# Tuning a helical minibinder against a tyrosine recombinase

The starting design is a 66-residue, four-helix minibinder that lies across helices and loops of its target, a tyrosine-type recombinase/integrase from the Bacteroidota/Chlorobiota group.

Target sequence: MLNLKQAITDFSNHCRYEKNLSLKSIRCYEIDLLQFTKFIEAQNFPSQINCIDKIHFKAYLKELSRWKPKTVKRKVATLKAMFNYLEFEDLIISNPLRKIKIQIKEPQFLPKALTLLESHALLSKTYDFLADKKRSAYSYQEALRNTAVIELLFATGARVSEISGLLHSSVDLESGLVTFFGKGGKQRMIQICNLDVLKILRAYCKHSKNNLSDGKFLLVNRLGNKLSDQSIRILVRNLASKANITKRVTPHMLRHTFATLLLENNVDIKYIQSMLGHSSIMTTQIYTHVSLEKQKQILADKHPRMNFSLSIP

Starting binder: MTEEEKKELLYQIAVMLAKGHIKRAKYAIVRYFDEIELEELMEVMKEHFTPEEFKRYKRELFGEDD

Folding the sequences together gives this model.
């Protein structure tokens, strides 16, 4: 006769070796299931799985009523999963939890992306600073750099660390290809299709040509050193404030904006995930290979920057 | 994001799929792309859906032909 503790062990092994669930997922299941076991023991209810029925579970639901609704739903889902497994393996005759309903309210996801208008305002503000006639030559170089940073973030959806770490050799200004090295040394290329963005990059590179040796960072601070992640975050935040964007704007949000605006323009998730650098062995098994030519077509047709009228003054 | 918050998000995406809210599930996947891994989502879908449901939802999300 199988008791709850043995059933949890059997279910955990099933999840690990037969369903190939991660150890993290299994640990979460074990926590929820052990809590149920402690409740059964504290109430002197039967610990044998064939003796647990709806009345014991309804008592547990009453015990759970002091928890947040989404936590209750997760704990109930875990119990249902184990008892479905026990029924499937013929260790119990029927799952006593099958007909118990817990209504799950669909979550409200807060916006994590800029609107199209906010994106335009942010970029437009960089071009306003670039057009300022009272700027010194150094201030002009800094304005070019700042415009290049924002254009790259918006055009490519790259992580802040990937932009900070761009090398001169990573950008082919003739073709518009930008090469990023992500976590784990994984490489991806993103096509810049907008000619005005390329003009900004070329103008910036022309004004910073003293640092053209291989291995030099593309984007540099006043001292000629790597433009840090934090400097980029401050730039984005300050620019958003000056553009009267009330949201807290971060490079991470620009990355989400890239993905969201492409999804709104009916780009398939598989292409978006490829461009964002979300590459894994599972990704290879799920999608066909995304060609650079197809990516170029998608960005040229679907990236909203193509419709902005922003040019180097 | 904590591991508990991530698991709740993944579970909510599975609920959206089960209710037929495919477009909303796509937005959640895209919005939280850096917080969740595709393997984690597939794992949650496998634990909560039949193989037939899993294949159908995978196709609806990612557009693969079978």
């Amino acid at each position: 006769m199988l008791n709850l503790k043995q059933a949890i062990t059997d279910f955990s092994n099933h999840c690990r070796y037969e369903k190939n669930l991660s150890l993290k997922s299994i640990r979460c299941y074990e926590i929820d299931l052990l809590q149920f076991t402690k409740f059964i023991e504290a109430q002197n209810f039967p610990s044998q799985i064939n003796c647990i029925d709806k009345i014991h579970f309804k008592a547990y639901l009453k015990e759970l009523s002091r928890w947040k609704p989404k936590t209750v739903k997760r704990k109930v889902a875990t119990l249902k999963a184990m008892f479905n497994y026990l029924e499937f393996e013929d260790l119990i005759i029927s799952n006593p939890l099958r007909k118990i309903k817990i209504q799950i309210k669909e979550p409200q996801f807060l916006p994590k992306a800029l609107t199209l208008l906010e994106s335009h305002a942010l970029l437009s503000k960089t071009y306003d600073f670039l057009a300022d006639k009272k700027r010194s030559a150094y201030s002009y170089q800094e304005a070019l750099r700042n415009t290049a940073v924002i254009e790259l973030l918006f055009a490519t959806g790259a992580r802040v660390s990937e932009i900070s770490g761009l090398l001169h050799s990573s950008v082919d200004l003739e073709s518009g290809l930008v090469t990023f090295f992500g976590k784990g040394g994984k490489q991806r290329m993103i096509q810049i299709c907008n000619l005005d963005v390329l003009k900004i990059l070329r103008a910036y590179c022309k004004h910073s040509k003293n640092n053209l040796s291989d291995g030099k960072f593309l984007l540099v601070n006043r001292l000629g050193n790597k433009l840090s992640d934090q400097s980029i975050r401050i730039l984005v935040r300050n620019l958003a404030s000056k553009a009267n964007i009330t949201k807290r704007v971060t490079p991470h949000m620009l990355r989400h904006t890239f993905a969201t605006l492409l999804l709104e323009n009916n780009v398939d998730i598989k292409y978006i995930q490829s461009m964002l650098g979300h590459s894994s062995i599972m990704t290879t098994q799920i999608y066909t290979h995304v060609s650079l030519e197809k990516q170029k077509q998608i960005l040229a047709d679907k990236h909203p920057r193509m419709n902005f009228s922003l040019s180097i003054p | 994001m904590t591991e508990e918050e991530k698991k709740e998000l993944l579970y909510q995406i599975a609920v959206m799929l089960a209710k037929g809210h495919i477009k909303r599930a796509k937005y959640a996947i895209v919005r939280y792309f850096d917080e969740i891994e595709l393997e984690e989502l597939m794992e949650v879908m496998k634990e909560h859906f039949t193989p037939e449901e899993f294949k159908r939802y995978k196709r609806e999300l990612f557009g693969e032909d079978d």

The binder's helix 2 rests against target residues H256, T260 and L263, and its D34 forms salt bridges with target R159 and R255. Helix 1 reaches target K70 and P107, while helices 3 and 4 meet target M282 and I286.

All structures and outcomes here are computed predictions, plausible but unconfirmed by experiment. Each variant is built on the best design so far, the incumbent, and compared with it.

## 1. What comes of E to D at position 8, R to W at 31 and E to D at 39?

The binder's E8 touches target K70, R31 meets target L110, K112 and H256, and E39 contacts target S280 and M282. Predicted affinity increases, and this variant becomes the incumbent.

W31 nestles among target P111, K112, A113, M253 and H256. D8 gains a salt bridge with target R74, while D39 makes little contact. The broad indole ring probably fills its niche better than arginine, though no change can be credited alone.

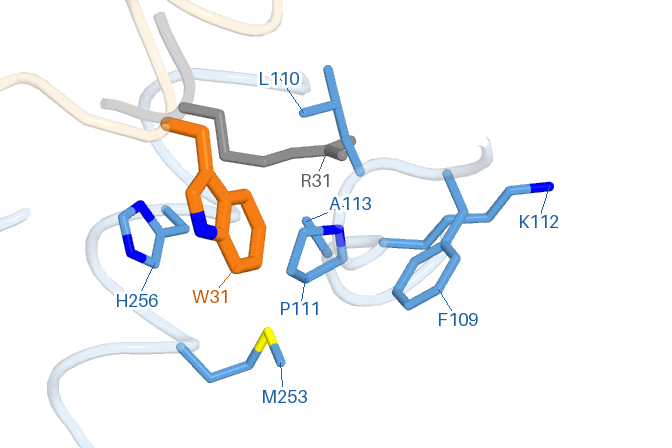
R to W at position 31, with the old side chain gray, the new one orange, and target residues including P111, M253 and H256 blue. Dashes in these pictures mark polar contacts in a single prediction; some don't hold up in repeat predictions, and the text doesn't count them.

## 2. What does H to N at position 48 do?

H48, on binder helix 3, rests on target A77. The change is predicted to weaken binding. The binder shifts, N48 meets target I31, and D8 loses its salt bridge. Perhaps the small amide cannot replace the ring's packing.

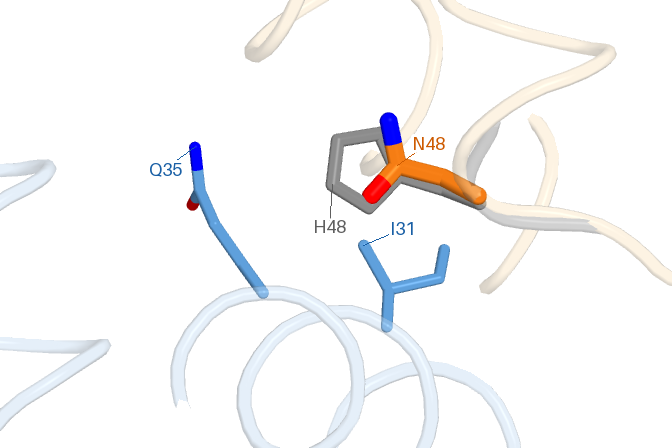
H to N at position 48 near target I31 and Q35, with the old binder overlaid on the new pose.

## 3. What about W to N at position 31, D to A at 34 and E to Y at 37?

The binder's W31 fills its niche, D34 pairs with two target arginines, and loop residue E37 grazes target H278. Predicted binding is far weaker, and the binder cannot be placed reliably. Removing both a large ring and a paired charge is the likely cause, though their effects cannot be separated.

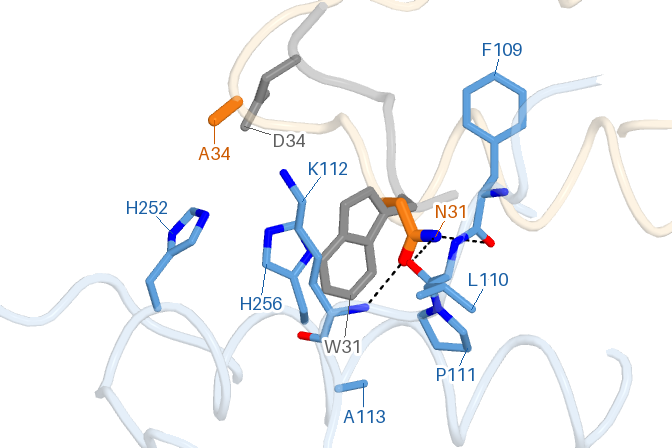
W to N at position 31 and D to A at 34, near target P111, H252 and H256.

## 4. How do Y to L at position 32, E to K at 37 and E to I at 43 fare?

The binder's Y32 has no stable partner, E37 brushes target H278, and E43 touches target L21 and hydrogen-bonds to the backbone of target S22. Predicted affinity decreases.

L32, K37 and I43 meet target F109, H278 and L21 respectively, but the binder moves and W31 loses its contact with target M253 and its backbone bond to H256. That disturbance may outweigh the new packing.

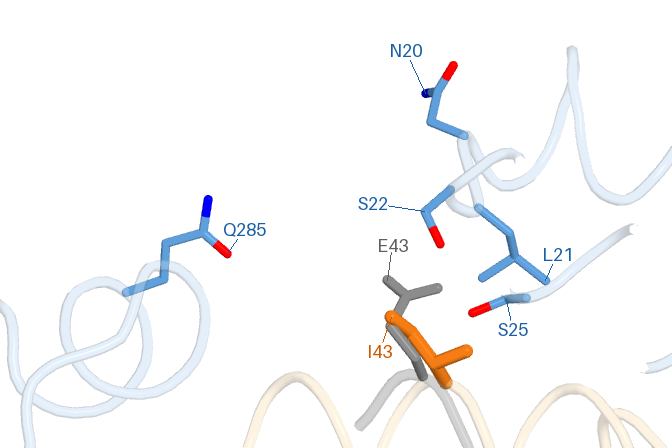
E to I at position 43, beside target L21, S22 and S25.

## 5. What follows from E to K at position 40?

E40, on binder helix 3, only skims target K24. Reversing its charge is predicted to weaken binding. K40 finds no lasting partner, and the shifted binder loses contacts at D8, V30 and W31. Repulsion from the target lysine may contribute.

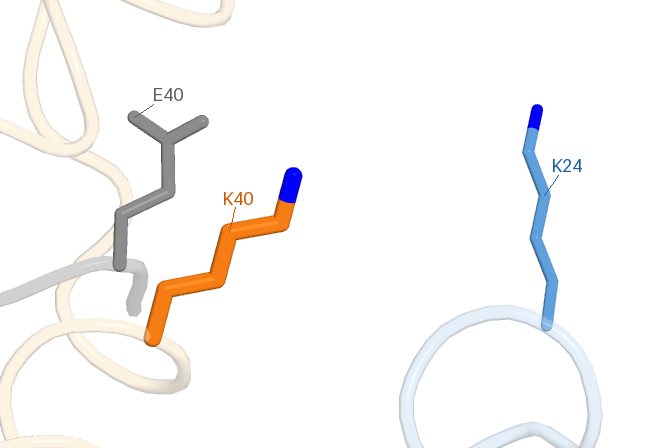
E to K at position 40, near target K24.

## 6. What happens with F to L at position 33?

F33, on binder helix 2, lies against target I269, I272, Q273 and L276, with a backbone hydrogen bond to H278. Predicted binding is stronger with leucine, making this the incumbent.

L33 retains the Q273 contact and the backbone bond. Binder Y27 and D34 gain hydrogen bonds to target A113 and H278, and V30 reaches target T260. The smaller side chain may let the whole helix settle more snugly.

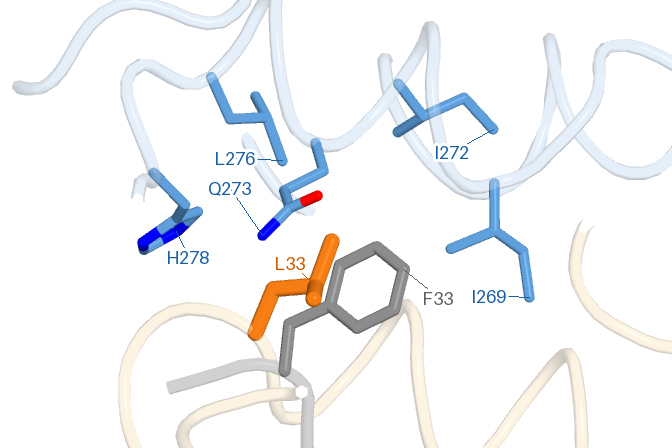
F to L at position 33, among target I269, Q273, L276 and H278.

## 7. What about D to E at position 8, R to L at 24 and F to Y at 62?

The binder's D8 touches target K70, R24 bonds to target E106 and the P107 backbone, and F62 sits on target I269 and I286. Predicted affinity decreases sharply.

Y62 gains a hydrogen bond to target Q273, but E8 and L24 make little or no contact and the binder shifts. Leucine cannot replace R24's salt bridge, which is one plausible cause.

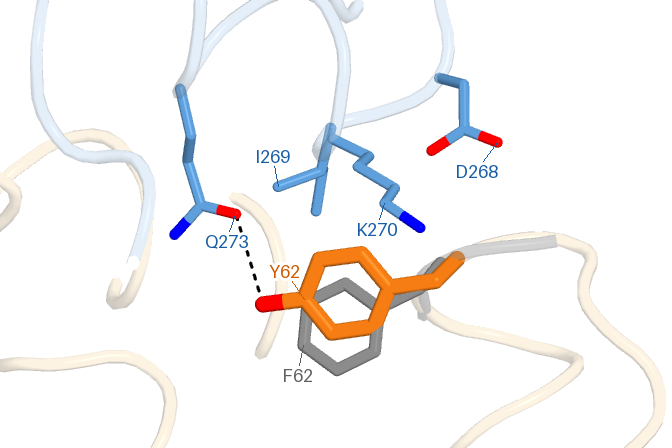
F to Y at position 62 near target I269, K270 and Q273, with the old binder overlaid on the new pose.

## 8. What comes of D to A at position 8, Y to W at 11 and L to Y at 61?

The binder's D8 contacts target K70, Y11 grazes target A77 and I104, and L61 brushes target I269. Together, the changes are predicted to weaken binding greatly.

W11 reaches target K73 and A77, but A8 and Y61 lack partners, and Y27 loses its bonds to the target backbone at P111 and A113. The added bulk may push the binder out of position.

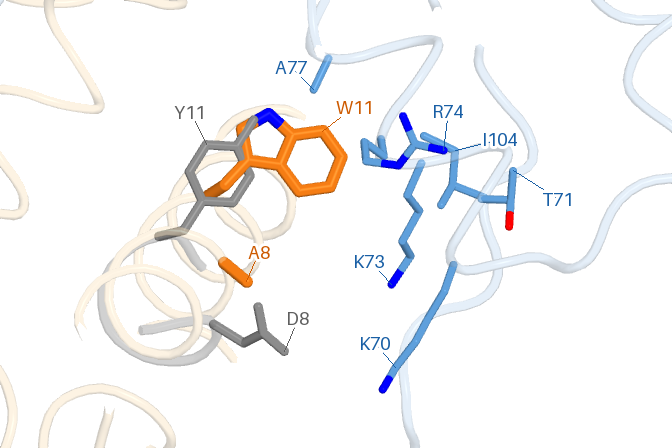
Y to W at position 11 and D to A at 8, near target K70, K73 and A77.

## 9. What does D to E at position 39 do?

D39, on binder helix 3, leans on target M282. Restoring glutamate leaves predicted affinity about the same, so the incumbent stays. E39 scarcely reaches target I281, while binder Y27 trades backbone bonds for packing against target L263 and E264. Either acid seems acceptable here.

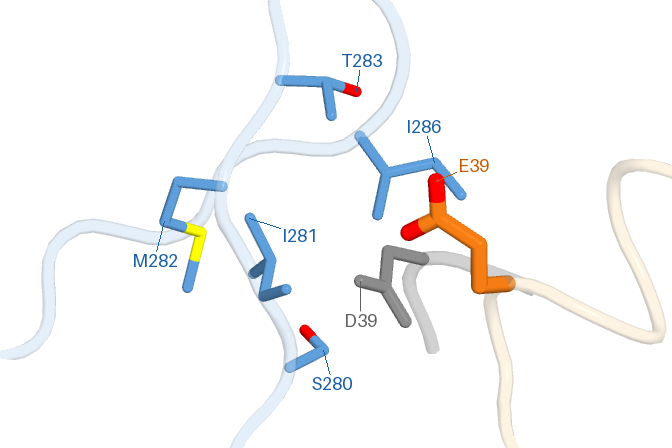
D to E at position 39, beside target I281, M282 and T283.

## 10. How do Q to E at position 12, H to D at 21 and W to R at 31 fare?

The binder's Q12 touches target P107, H21 hydrogen-bonds to target E106, and W31 occupies its niche. Predicted binding is weaker.

In the shifted complex, E12 pairs with target R74, D21 is unengaged, and R31 keeps only target K112. Losing the ring and placing an acid near target E106 could both be costly.

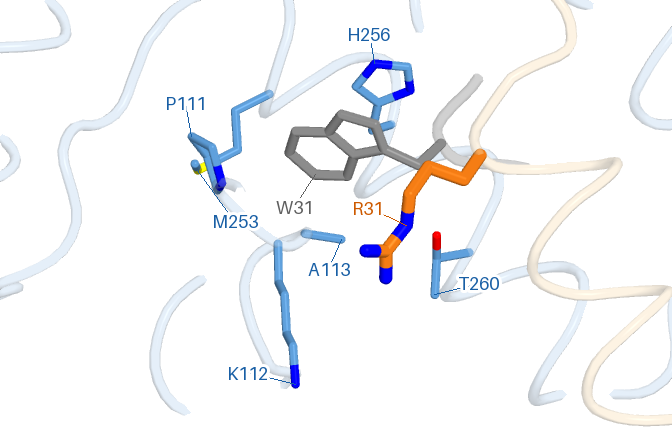
W to R at position 31, among target P111, K112, M253 and H256.

## 11. What follows from F to E at position 62?

F62, on binder helix 4, covers target I269 and I286. Predicted affinity decreases. The binder moves, leaving E62 in faint contact with target D268 and I269. A carboxylate probably suits neither the greasy isoleucines nor the neighboring acid.

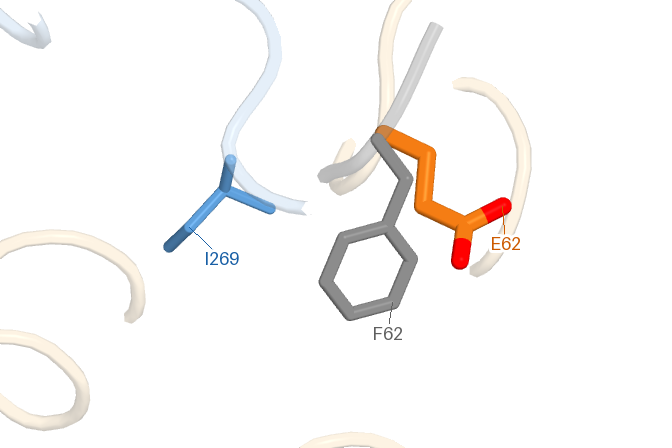
F to E at position 62 near target I269, with the old binder overlaid on the new pose.

## 12. What happens with E to W at position 43?

In the incumbent, E43 on helix 3 makes no consistent target contact. Tryptophan is predicted to strengthen binding, and it is carried forward.

W43 lies against target K19 and T283 and hydrogen-bonds to that lysine's backbone. On helix 1, E3 now meets target K24, and K7 meets target C28 and Y29. The large ring plausibly bridges two stretches of the target and steadies the binder.

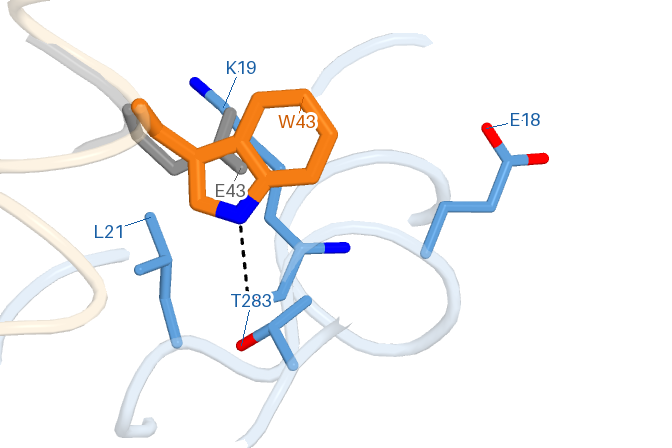
E to W at position 43 near target K19 and T283, with the old binder overlaid on the new pose.

## 13. What does M to F at position 16 do?

M16, on binder helix 1, fits against target E106 and P107. This variant's predicted binding is weaker. F16 only brushes target Q108 and L110, and binder K7 loses its hold on target S25 and C28. Flexible methionine may follow this loop better than a rigid ring.

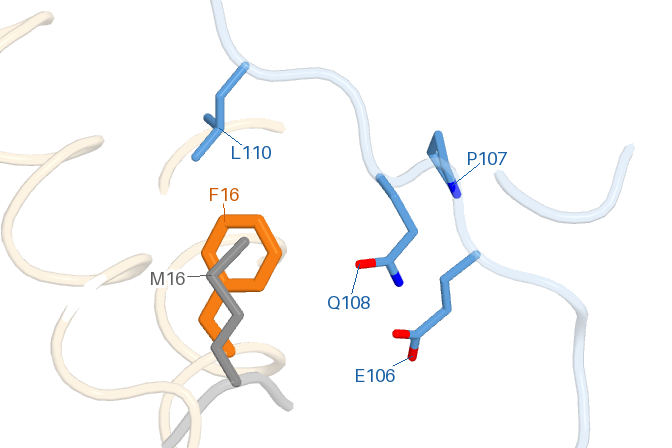
M to F at position 16, beside target E106, P107, Q108 and L110.

## 14. What about E to D at position 40?

The binder's E40 now touches target L21 and hydrogen-bonds to target S25 and Y29. Predicted affinity is essentially unchanged, and the incumbent stands. The shorter D40 keeps none of these interactions, so the contacts do not explain the result.

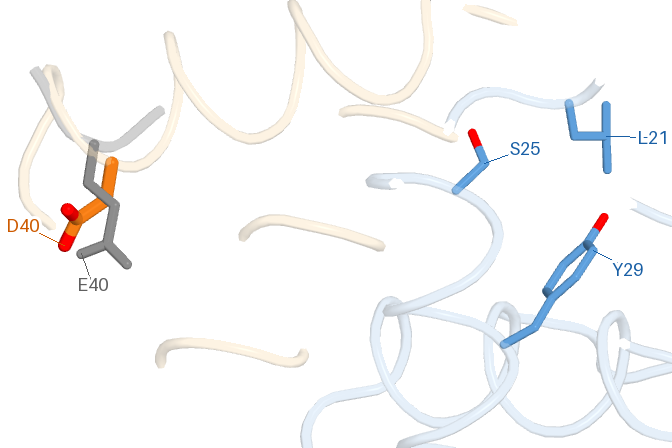
E to D at position 40, near target L21, S25 and Y29.

## 15. What comes of K to E at position 19?

The binder's own K19, on helix 1, rests against target E106. The change is predicted to weaken binding. The binder shifts, with E19 just grazing target I102. Losing a positive charge beside the target's acid is a likely reason.

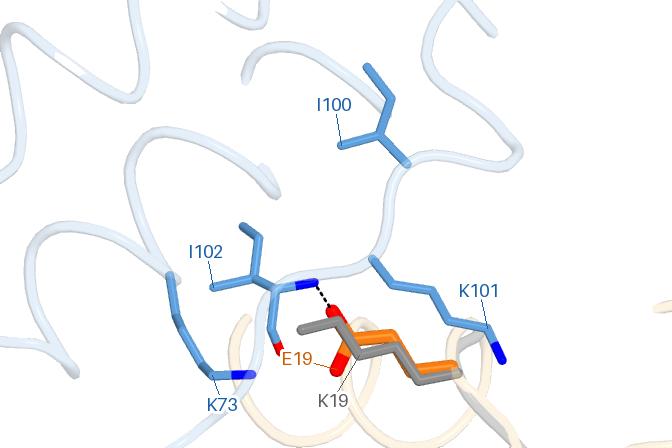
K to E at position 19 near target K101 and I102, with the old binder overlaid on the new pose.

## 16. How does K to I at position 19 fare?

The same binder lysine beside target E106 becomes a nonpolar residue. Predicted affinity decreases. I19 has no stable partner, and helix 1 loses contacts as the binder moves. Since a neutral replacement also falls short, lysine's charge or reach probably matters in itself.

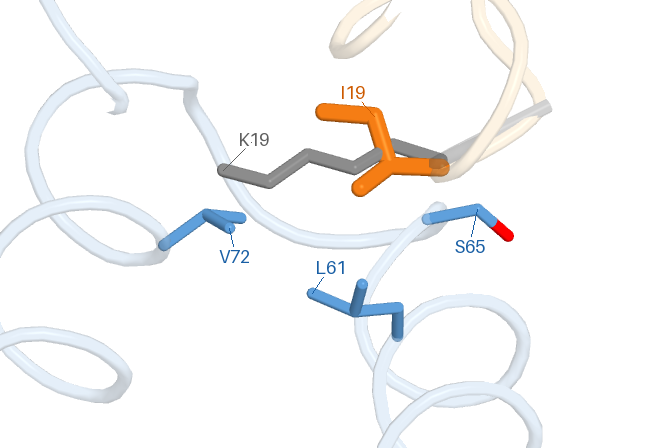
K to I at position 19 near target L61, S65 and V72, with the old binder overlaid on the new pose.

## What this target wants

The best design is variant 12, with a confidently modelled interface and far stronger predicted binding than the start. It carries the new residues D8, W31, L33, D39 and W43.

Final binder: MTEEEKKDLLYQIAVMLAKGHIKRAKYAIVWYLDEIELDELMWVMKEHFTPEEFKRYKRELFGEDD

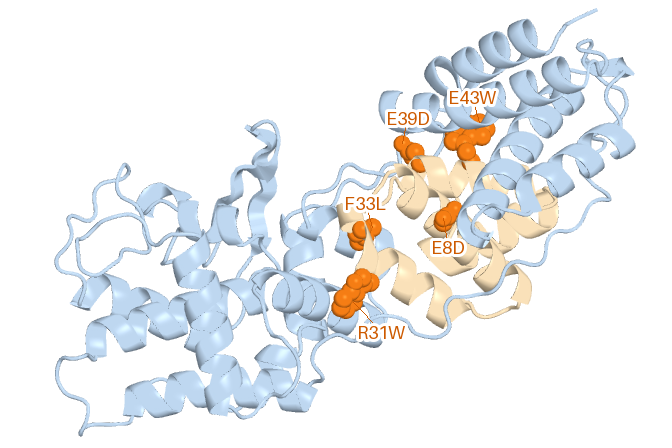
The final complex, with the target pale blue, the binder pale orange and the changed side chains as orange spheres.

The predictions favor an interface centered on binder helix 2: a broad aromatic at 31 between target P111 and H256, leucine over phenylalanine at 33, and an acid at 34 facing target R159 and R255. Near target E106, they favor the binder's basic or hydrogen-bonding K19, H21 and R24. The evidence for positions 21, 24, 31 and 34 comes only from combined changes.

Elsewhere on the binder, they favor tryptophan at 43, flexible methionine at 16, histidine at 48 and a nonpolar ring at 62, with either acid tolerated at 39 and 40. They disfavor reversing the charge at 19 or 40, putting an acid at 62, and gaining peripheral contacts at the cost of unseating helix 2.